# Designing a nanobody against a HEPN domain-containing protein

The target is a HEPN domain-containing protein from Alphaproteobacteria.

Target sequence, possibly a single domain: MAILNPEHLFQQAEQLIVPPAAGPPRQVNIRRAISAAYYGLFHATQIAAADQFVGKTKQGTPLYALGYRSVDHRDLRLLCEEVKKSKLSAKYLPFAPSGSFGANLQAFAFAVLELQEKRHEADYNPMIRVKSLDAQAAIRMARAALTRFEAARTQSQDAFLTLLTLLLFPPR

Starting nanobody, numbered sequentially like the target: EVKLVESGGGLVQPGGSLRLSCAASGSTVSFFILGWYRQTPGKQRDLVADISDSGGTDYGDSVKGRFTISRDNTKNTVYLQMNSLKPEDTAVYYCYGFDTKFIDYWGQGTQVTVSS

Modelled complex:
Amino acid sequence: MAILNPEHLFQQAEQLIVPPAAGPPRQVNIRRAISAAYYGLFHATQIAAADQFVGKTKQGTPLYALGYRSVDHRDLRLLCEEVKKSKLSAKYLPFAPSGSFGANLQAFAFAVLELQEKRHEADYNPMIRVKSLDAQAAIRMARAALTRFEAARTQSQDAFLTLLTLLLFPPR
Amino acid sequence: EVKLVESGGGLVQPGGSLRLSCAASGSTVSFFILGWYRQTPGKQRDLVADISDSGGTDYGDSVKGRFTISRDNTKNTVYLQMNSLKPEDTAVYYCYGFDTKFIDYWGQGTQVTVSS
Repeated sequence: MAILNPEHLFQQAEQLIVPPAAGPPRQVNIRRAISAAYYGLFHATQIAAADQFVGKTKQGTPLYALGYRSVDHRDLRLLCEEVKKSKLSAKYLPFAPSGSFGANLQAFAFAVLELQEKRHEADYNPMIRVKSLDAQAAIRMARAALTRFEAARTQSQDAFLTLLTLLLFPPR
Repeated sequence: EVKLVESGGGLVQPGGSLRLSCAASGSTVSFFILGWYRQTPGKQRDLVADISDSGGTDYGDSVKGRFTISRDNTKNTVYLQMNSLKPEDTAVYYCYGFDTKFIDYWGQGTQVTVSS
């Protein structure tokens, strides 16, 4: 099983918007760069969940692949909509350490929501013209969000574990 | 255009307290995160504390329980209350801002020295 490195997806996004010899990058490349930026961040969450609940040493096994693919875009979006709140809903409040997920995960959640929206527009809305600067901003946002996510792993371990748990096991 | 201005640094004895302030000026930029990093010579900047516009906080391990971060969104200002200061807290403290477009901003830094 080939696990994609999030950094390679960010690098792919950057390469797609390198200006050609004449004119700006093509619209298809700019739009794909935004999608790759989001996917790099999404892939990082899949890896984190599988690493946490199956184990890094189990990469390449069917059990790891199950944990990895159990993360989906809708569940991530719904969780992030809650994580960014200043006051958690009654459904999620019992699980949050200290009543919030902290600044790192709130910034991460904001970025996920923004990037999902940008990706959706870039993938499905033919009526917009996406600028190279928009893709540059999306890549910067995705890289910064991953940095915040990784900082939470070490600085806010209880909140980070809670996030991964709720991602795989959303309350009903 | 956007400028982060620190204040409140200085010399203090071990066990003492200082309060740092940082005001953002000259812009309508909305800061998602405001915070503080510190740096000693030859080392990279380490997180001291940050706080989101929603009130979520993060602290570096070495300052948990001794330092408290707060912000006043109406003044676009962040504060760091530093209690029980140790010689190891001696560093240049940089105000840090992270706006809603995920652009980083840094202050010029203020020296904090904890010494007898």

However plausible they look, the structures and binding effects here are predictions, not measurements.

Candidate 1. Problem: Does the binder tolerate G56F/F102L without losing affinity? Solution: No, predicted affinity falls sharply. In CDR2, the G56 backbone hydrogen-bonds to target Q106, while F102 in CDR3 rests on a hydrophobic patch formed by target F110, A111, M141, A144 and A145. The variant has no reliable pose, so crowding at 56 and poorer packing at 102 both remain possible. The starting design stays the incumbent, our best so far.

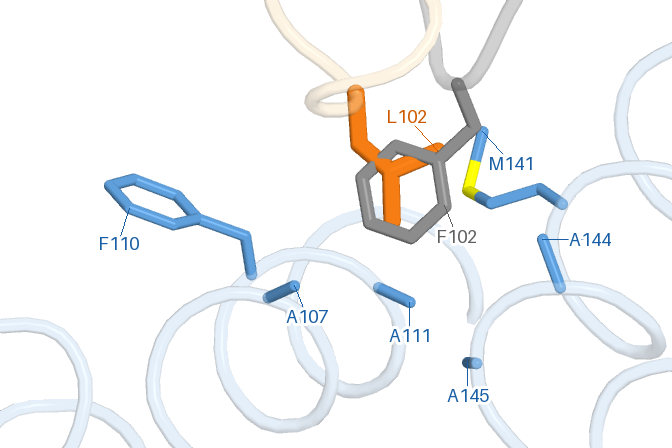
F102L near target F110, M141 and A144, with the old side chain gray, the new one orange and target residues blue. In every panel, a dashed line is a polar contact in that particular model; some don't hold up in repeat predictions, and the text doesn't count them.

Candidate 2. Problem: Is D58S/F98P better, worse or the same as the incumbent? Solution: Far worse in predicted binding. Binder D58 hydrogen-bonds to target A103, N104 and S156, and binder F98 touches target A144. Serine may be too short for that network, and proline may distort CDR3, but the model cannot place this variant with confidence.

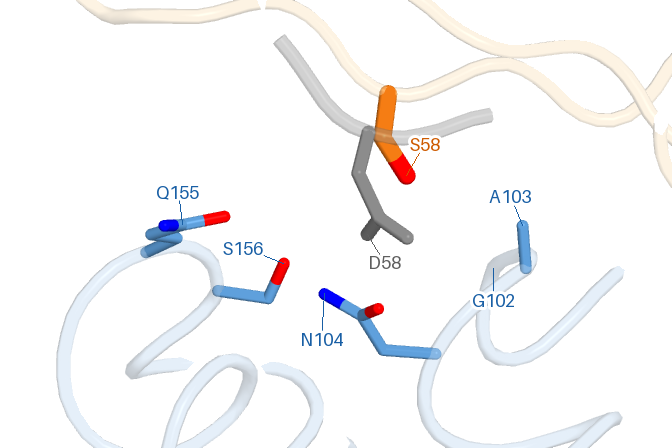
D58S beside target A103, N104 and S156.

Candidate 3. Problem: Might S54Q/G56F/D58G bind more poorly? Solution: Yes, much poorer binding is expected. All three original CDR2 residues make hydrogen bonds, including one from S54 to the backbone of target K84. No dependable pose emerges, perhaps because several of the loop's attachments are disturbed at once.

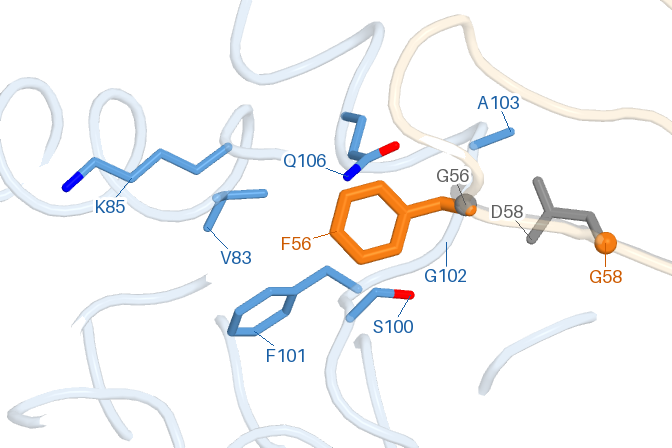
G56F and D58G overlaid on the earlier pose, near target F101, A103 and Q106.

Candidate 4. Problem: Judge S54A/D104E: does binding drop? Solution: No, predicted binding climbs. Binder A54 gives up the hydrogen bond to target K84 but still touches target S86, suggesting that bond is dispensable. Binder position 104 has no steady contact before or after, so the contacts do not explain the gain. Both substitutions enter the new incumbent.

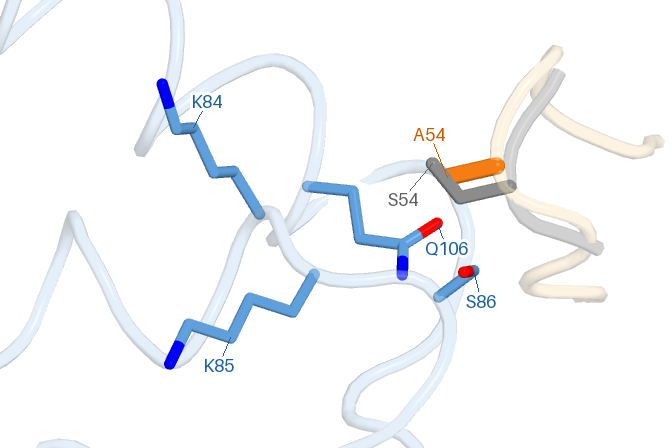
S54A beside target K84, K85 and S86.

Candidate 5. Problem: Is T100M tolerated without loss of affinity? Solution: Yes, and computed affinity even improves. Like threonine, methionine at this CDR3 position only grazes target F110 and M141, but binder F102 now also reaches target A107. The more hydrophobic side chain may help the loop settle against the patch. T100M carries forward.

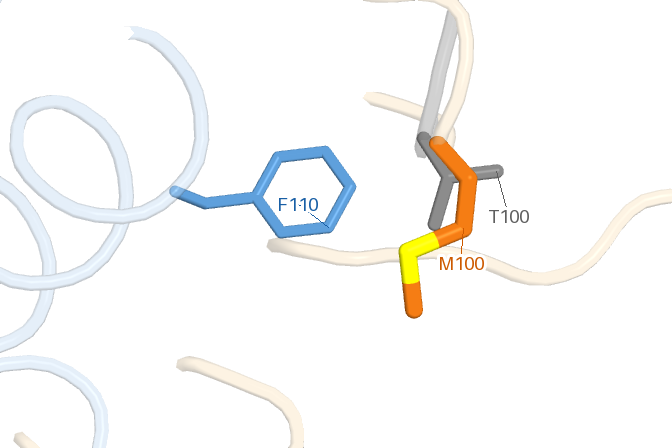
T100M next to target F110.

Candidate 6. Problem: How does F32L/E104D compare with the incumbent? Solution: Its modelled binding is far worse. F32 in CDR1 lies against target Q106, A107 and F110, whereas the variant cannot be placed reliably. E104D restores a residue the starting design accommodates, so suspicion falls on the smaller, branched leucine, though the pair does not isolate it.

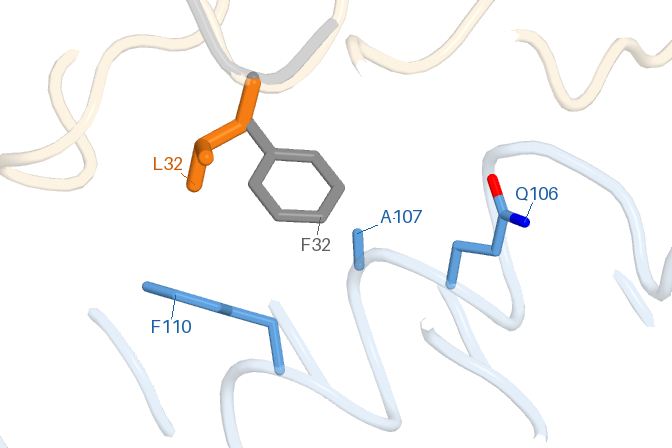
F32L overlaid on the earlier pose, near target Q106, A107 and F110.

Candidate 7. Problem: Might F32Y weaken binding? Solution: Yes, far weaker binding is expected. Tyrosine adds just a hydroxyl to the ring facing target Q106, A107 and F110, yet the pose becomes uncertain. On a rigid ring, that hydroxyl may find neither room nor a hydrogen-bond partner.

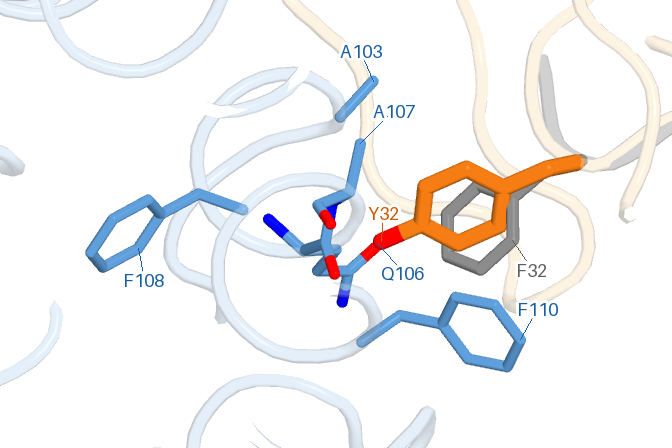
F32Y overlaid on the earlier pose, among target A103, Q106, A107 and F110.

Candidate 8. Problem: Judge F102L alone: does binding drop? Solution: Yes, predicted binding drops steeply. The binder's ring spans target A107, F110 and A111 on one helical stretch and M141, A144 and A145 on another. Leucine gives no trustworthy pose, probably because it is too small to bridge this alanine-rich surface.

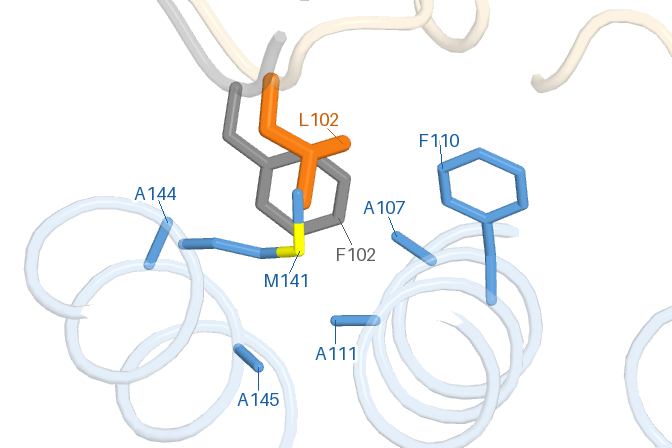
F102L among target A107, F110, A111, M141, A144 and A145.

Candidate 9. Problem: Is F98Y tolerated without loss of affinity? Solution: No, computed affinity is lost. This CDR3 side chain trades its contact with target A144 for one with target R148, and binder F102 loses touch with target A145. Accommodating the hydroxyl may shift the ring and loosen the packing nearby.

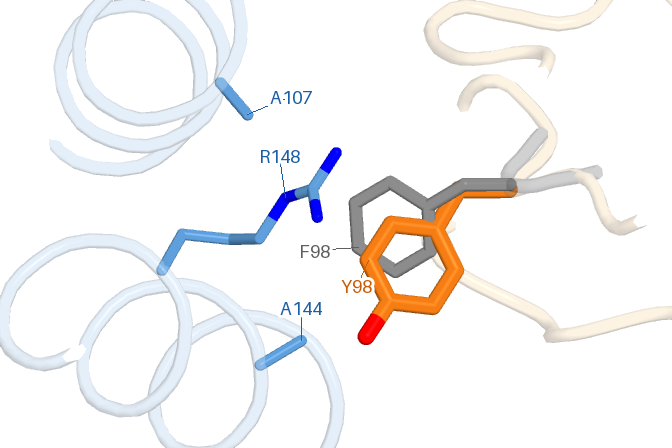
F98Y near target A107, A144 and R148.

Candidate 10. Problem: Is I33L/F102Y better, worse or the same? Solution: Far worse, by prediction. I33 in CDR1 sits against target A103 and R148, and leucine moves its branch point. Tyrosine at binder position 102 would bring a polar group to the hydrophobic patch. Either could hurt, and no convincing pose is available to distinguish them.

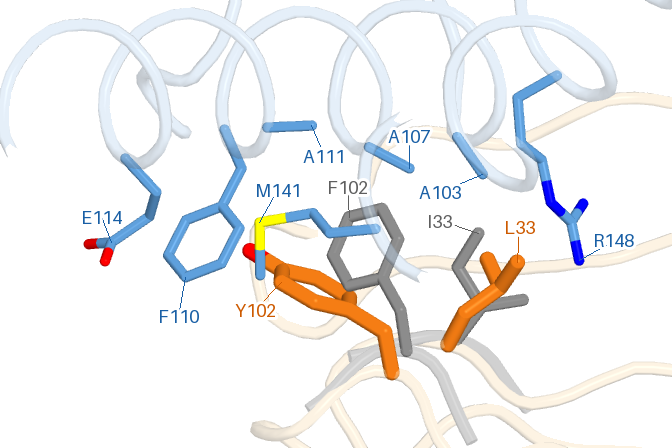
I33L/F102Y overlaid on the earlier pose, near target A103, F110, M141 and R148.

Candidate 11. Problem: Might I33W/I103M bind more poorly? Solution: Yes, a large loss is expected. Tryptophan may be too bulky for the space beside target A103 and R148, while I103M in CDR3 replaces a side chain that leans on target R140. With the pose unresolved, neither can be singled out.

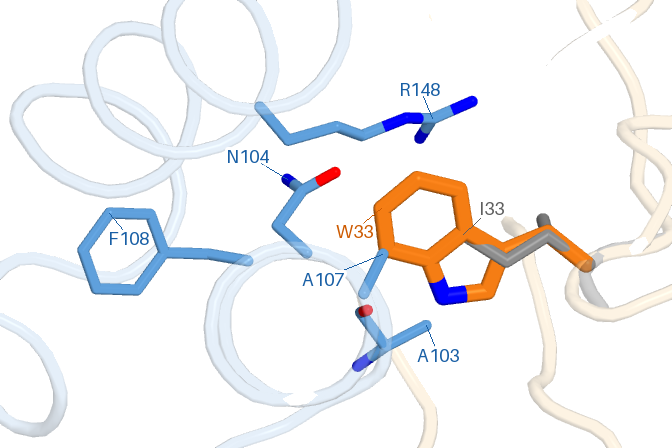
I33W overlaid on the earlier pose, near target A103, A107 and R148.

Candidate 12. Problem: Judge S52R/F98P: does binding drop? Solution: Yes, modelled binding plunges. The small S52 in CDR2 fits against target A103 and hydrogen-bonds to target Q106. Arginine could overfill that space, and proline could bend CDR3 while removing a packing ring. The variant has no settled pose to confirm either idea.

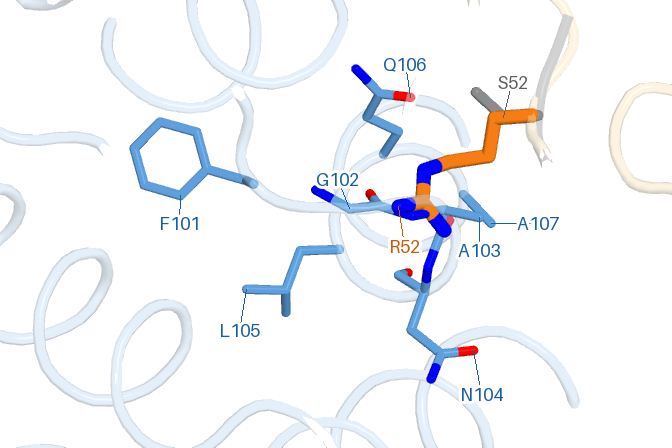
S52R overlaid on the earlier pose, near target A103 and Q106.

Candidate 13. Problem: Is D58N tolerated without loss of affinity? Solution: No, predicted affinity falls a long way. In the incumbent, D58 hydrogen-bonds to target S156 and to both the backbone and side chain of target N104. Asparagine is similar in size but leaves the pose in doubt, suggesting that this site needs the carboxylate's charge or its two acceptor oxygens.

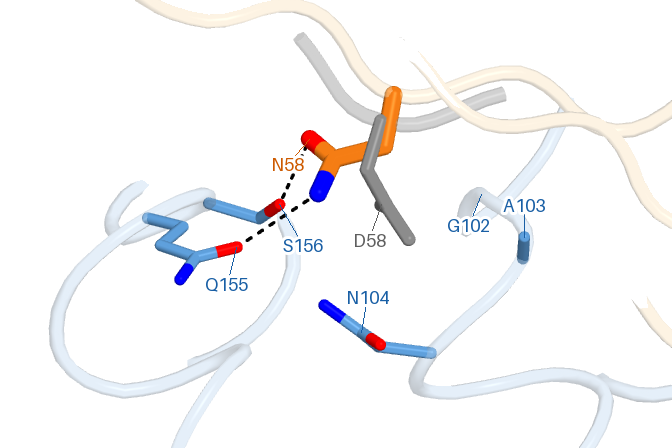
D58N beside target A103, N104 and S156.

Candidate 14. Problem: Is D50L better, worse or the same as the incumbent? Solution: Better in computed binding. CDR2 loses a salt bridge to target R148, and leucine only brushes target A103, N104 and R148, while binder D58 gains contact with target G102. Stripping water from aspartate may cost more than the salt bridge repays, favoring a neutral residue of similar shape. D50L joins the incumbent.

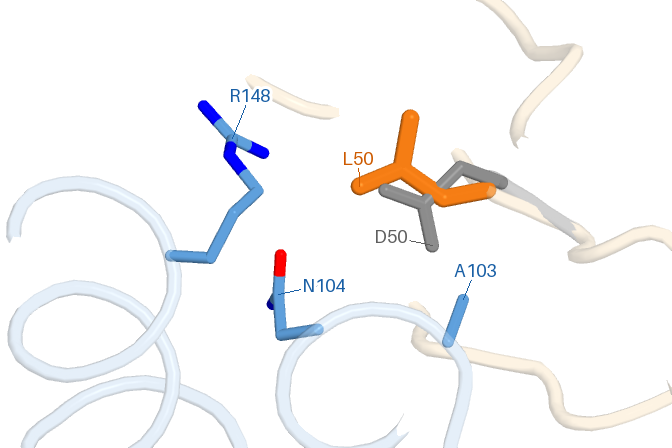
D50L near target A103, N104 and R148.

Candidate 15. Problem: Might F102L bind more poorly with L50 in place? Solution: Yes, much poorer binding is again expected. Leucine keeps target M141 and A144 but loses target A107, F110, A111 and A145, supporting the idea that it cannot span the patch. Binder I33 picks up target A107, apparently too little to compensate.

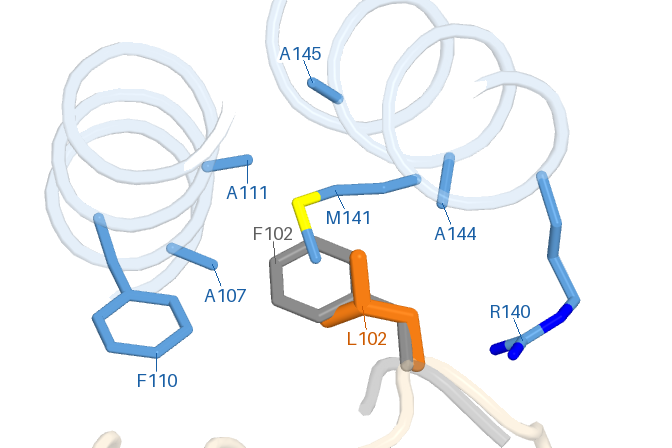
F102L amid target A107, F110, M141 and A144.

Candidate 16. Problem: Judge F32R/Y96V/F98L: does binding drop? Solution: No, predicted binding climbs. Binder R32 keeps target A107 and F110 but loses target Q106. Unlike leucine or tyrosine, its long, flexible chain may pack while turning a polar tip toward water. In CDR3, V96 drops a faint contact with target R148, which L98 touches just as the incumbent's F98 does. Binder I33 shifts from target A103 to A107, and binder A54 and D58 stop packing against target S86 and N104, respectively. These contacts do not readily explain the gain, and no single substitution can claim it. All three carry forward.

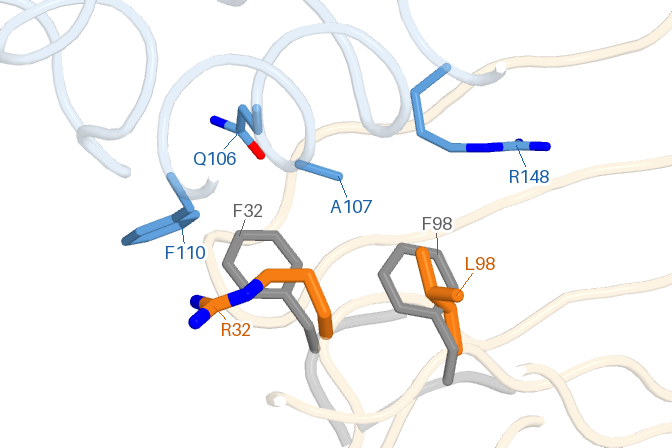
F32R and F98L with target Q106, A107, F110 and R148.

Candidate 17. Problem: Is L50Y tolerated without loss of affinity? Solution: No, modelled affinity is greatly reduced. The binder adopts a different pose, with Y50 against target S132 instead of near target A103, N104 and R148. The original site probably has room for aspartate or leucine but not for tyrosine's ring. The incumbent keeps L50.

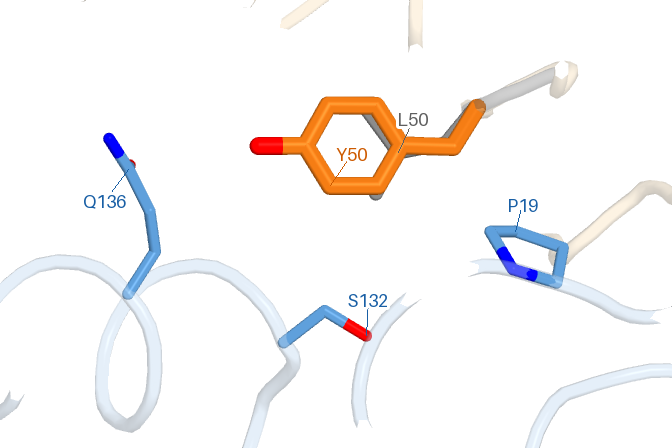
L50Y with the old binder overlaid on the new pose, near target P19, S132 and Q136.

The best design overall is candidate 16, which carries F32R/D50L/S54A/Y96V/F98L/T100M/D104E and is predicted to bind far better than the start.

Final sequence: EVKLVESGGGLVQPGGSLRLSCAASGSTVSFRILGWYRQTPGKQRDLVALISDAGGTDYGDSVKGRFTISRDNTKNTVYLQMNSLKPEDTAVYYCVGLDMKFIEYWGQGTQVTVSS

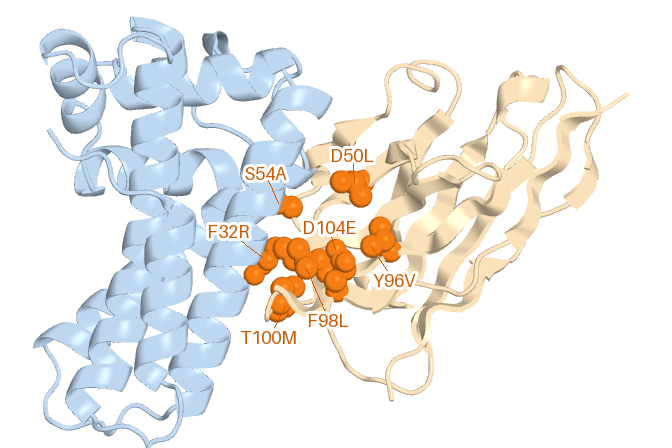
The final complex, with the target pale blue, the binder pale orange and side chains that differ from the start as orange spheres.

What does this target want from a binder? The predictions most clearly favor phenylalanine at binder position 102, covering target A107, A111, M141 and A144, and aspartate at binder position 58, hydrogen-bonding to target A103, N104 and S156. Even the conservative F102L and D58N fare badly. Around these anchors, the binder's small S52 and G56 hydrogen-bond to target Q106, its I33 and L47 meet target A107 and Q155, and its I103 and K101 backbone engage target R140.

The predictions also favor leucine over aspartate or tyrosine at binder position 50, and methionine over threonine at 100. The binder's R32, V96 and L98 are supported only as a set, as are its A54 and E104. The models argue against tyrosine at binder positions 32, 50 and 98. Less certainly, because these appear only in combinations, they disfavor tyrosine at 102, proline at 98 and bulky replacements at 33, 52 and 56.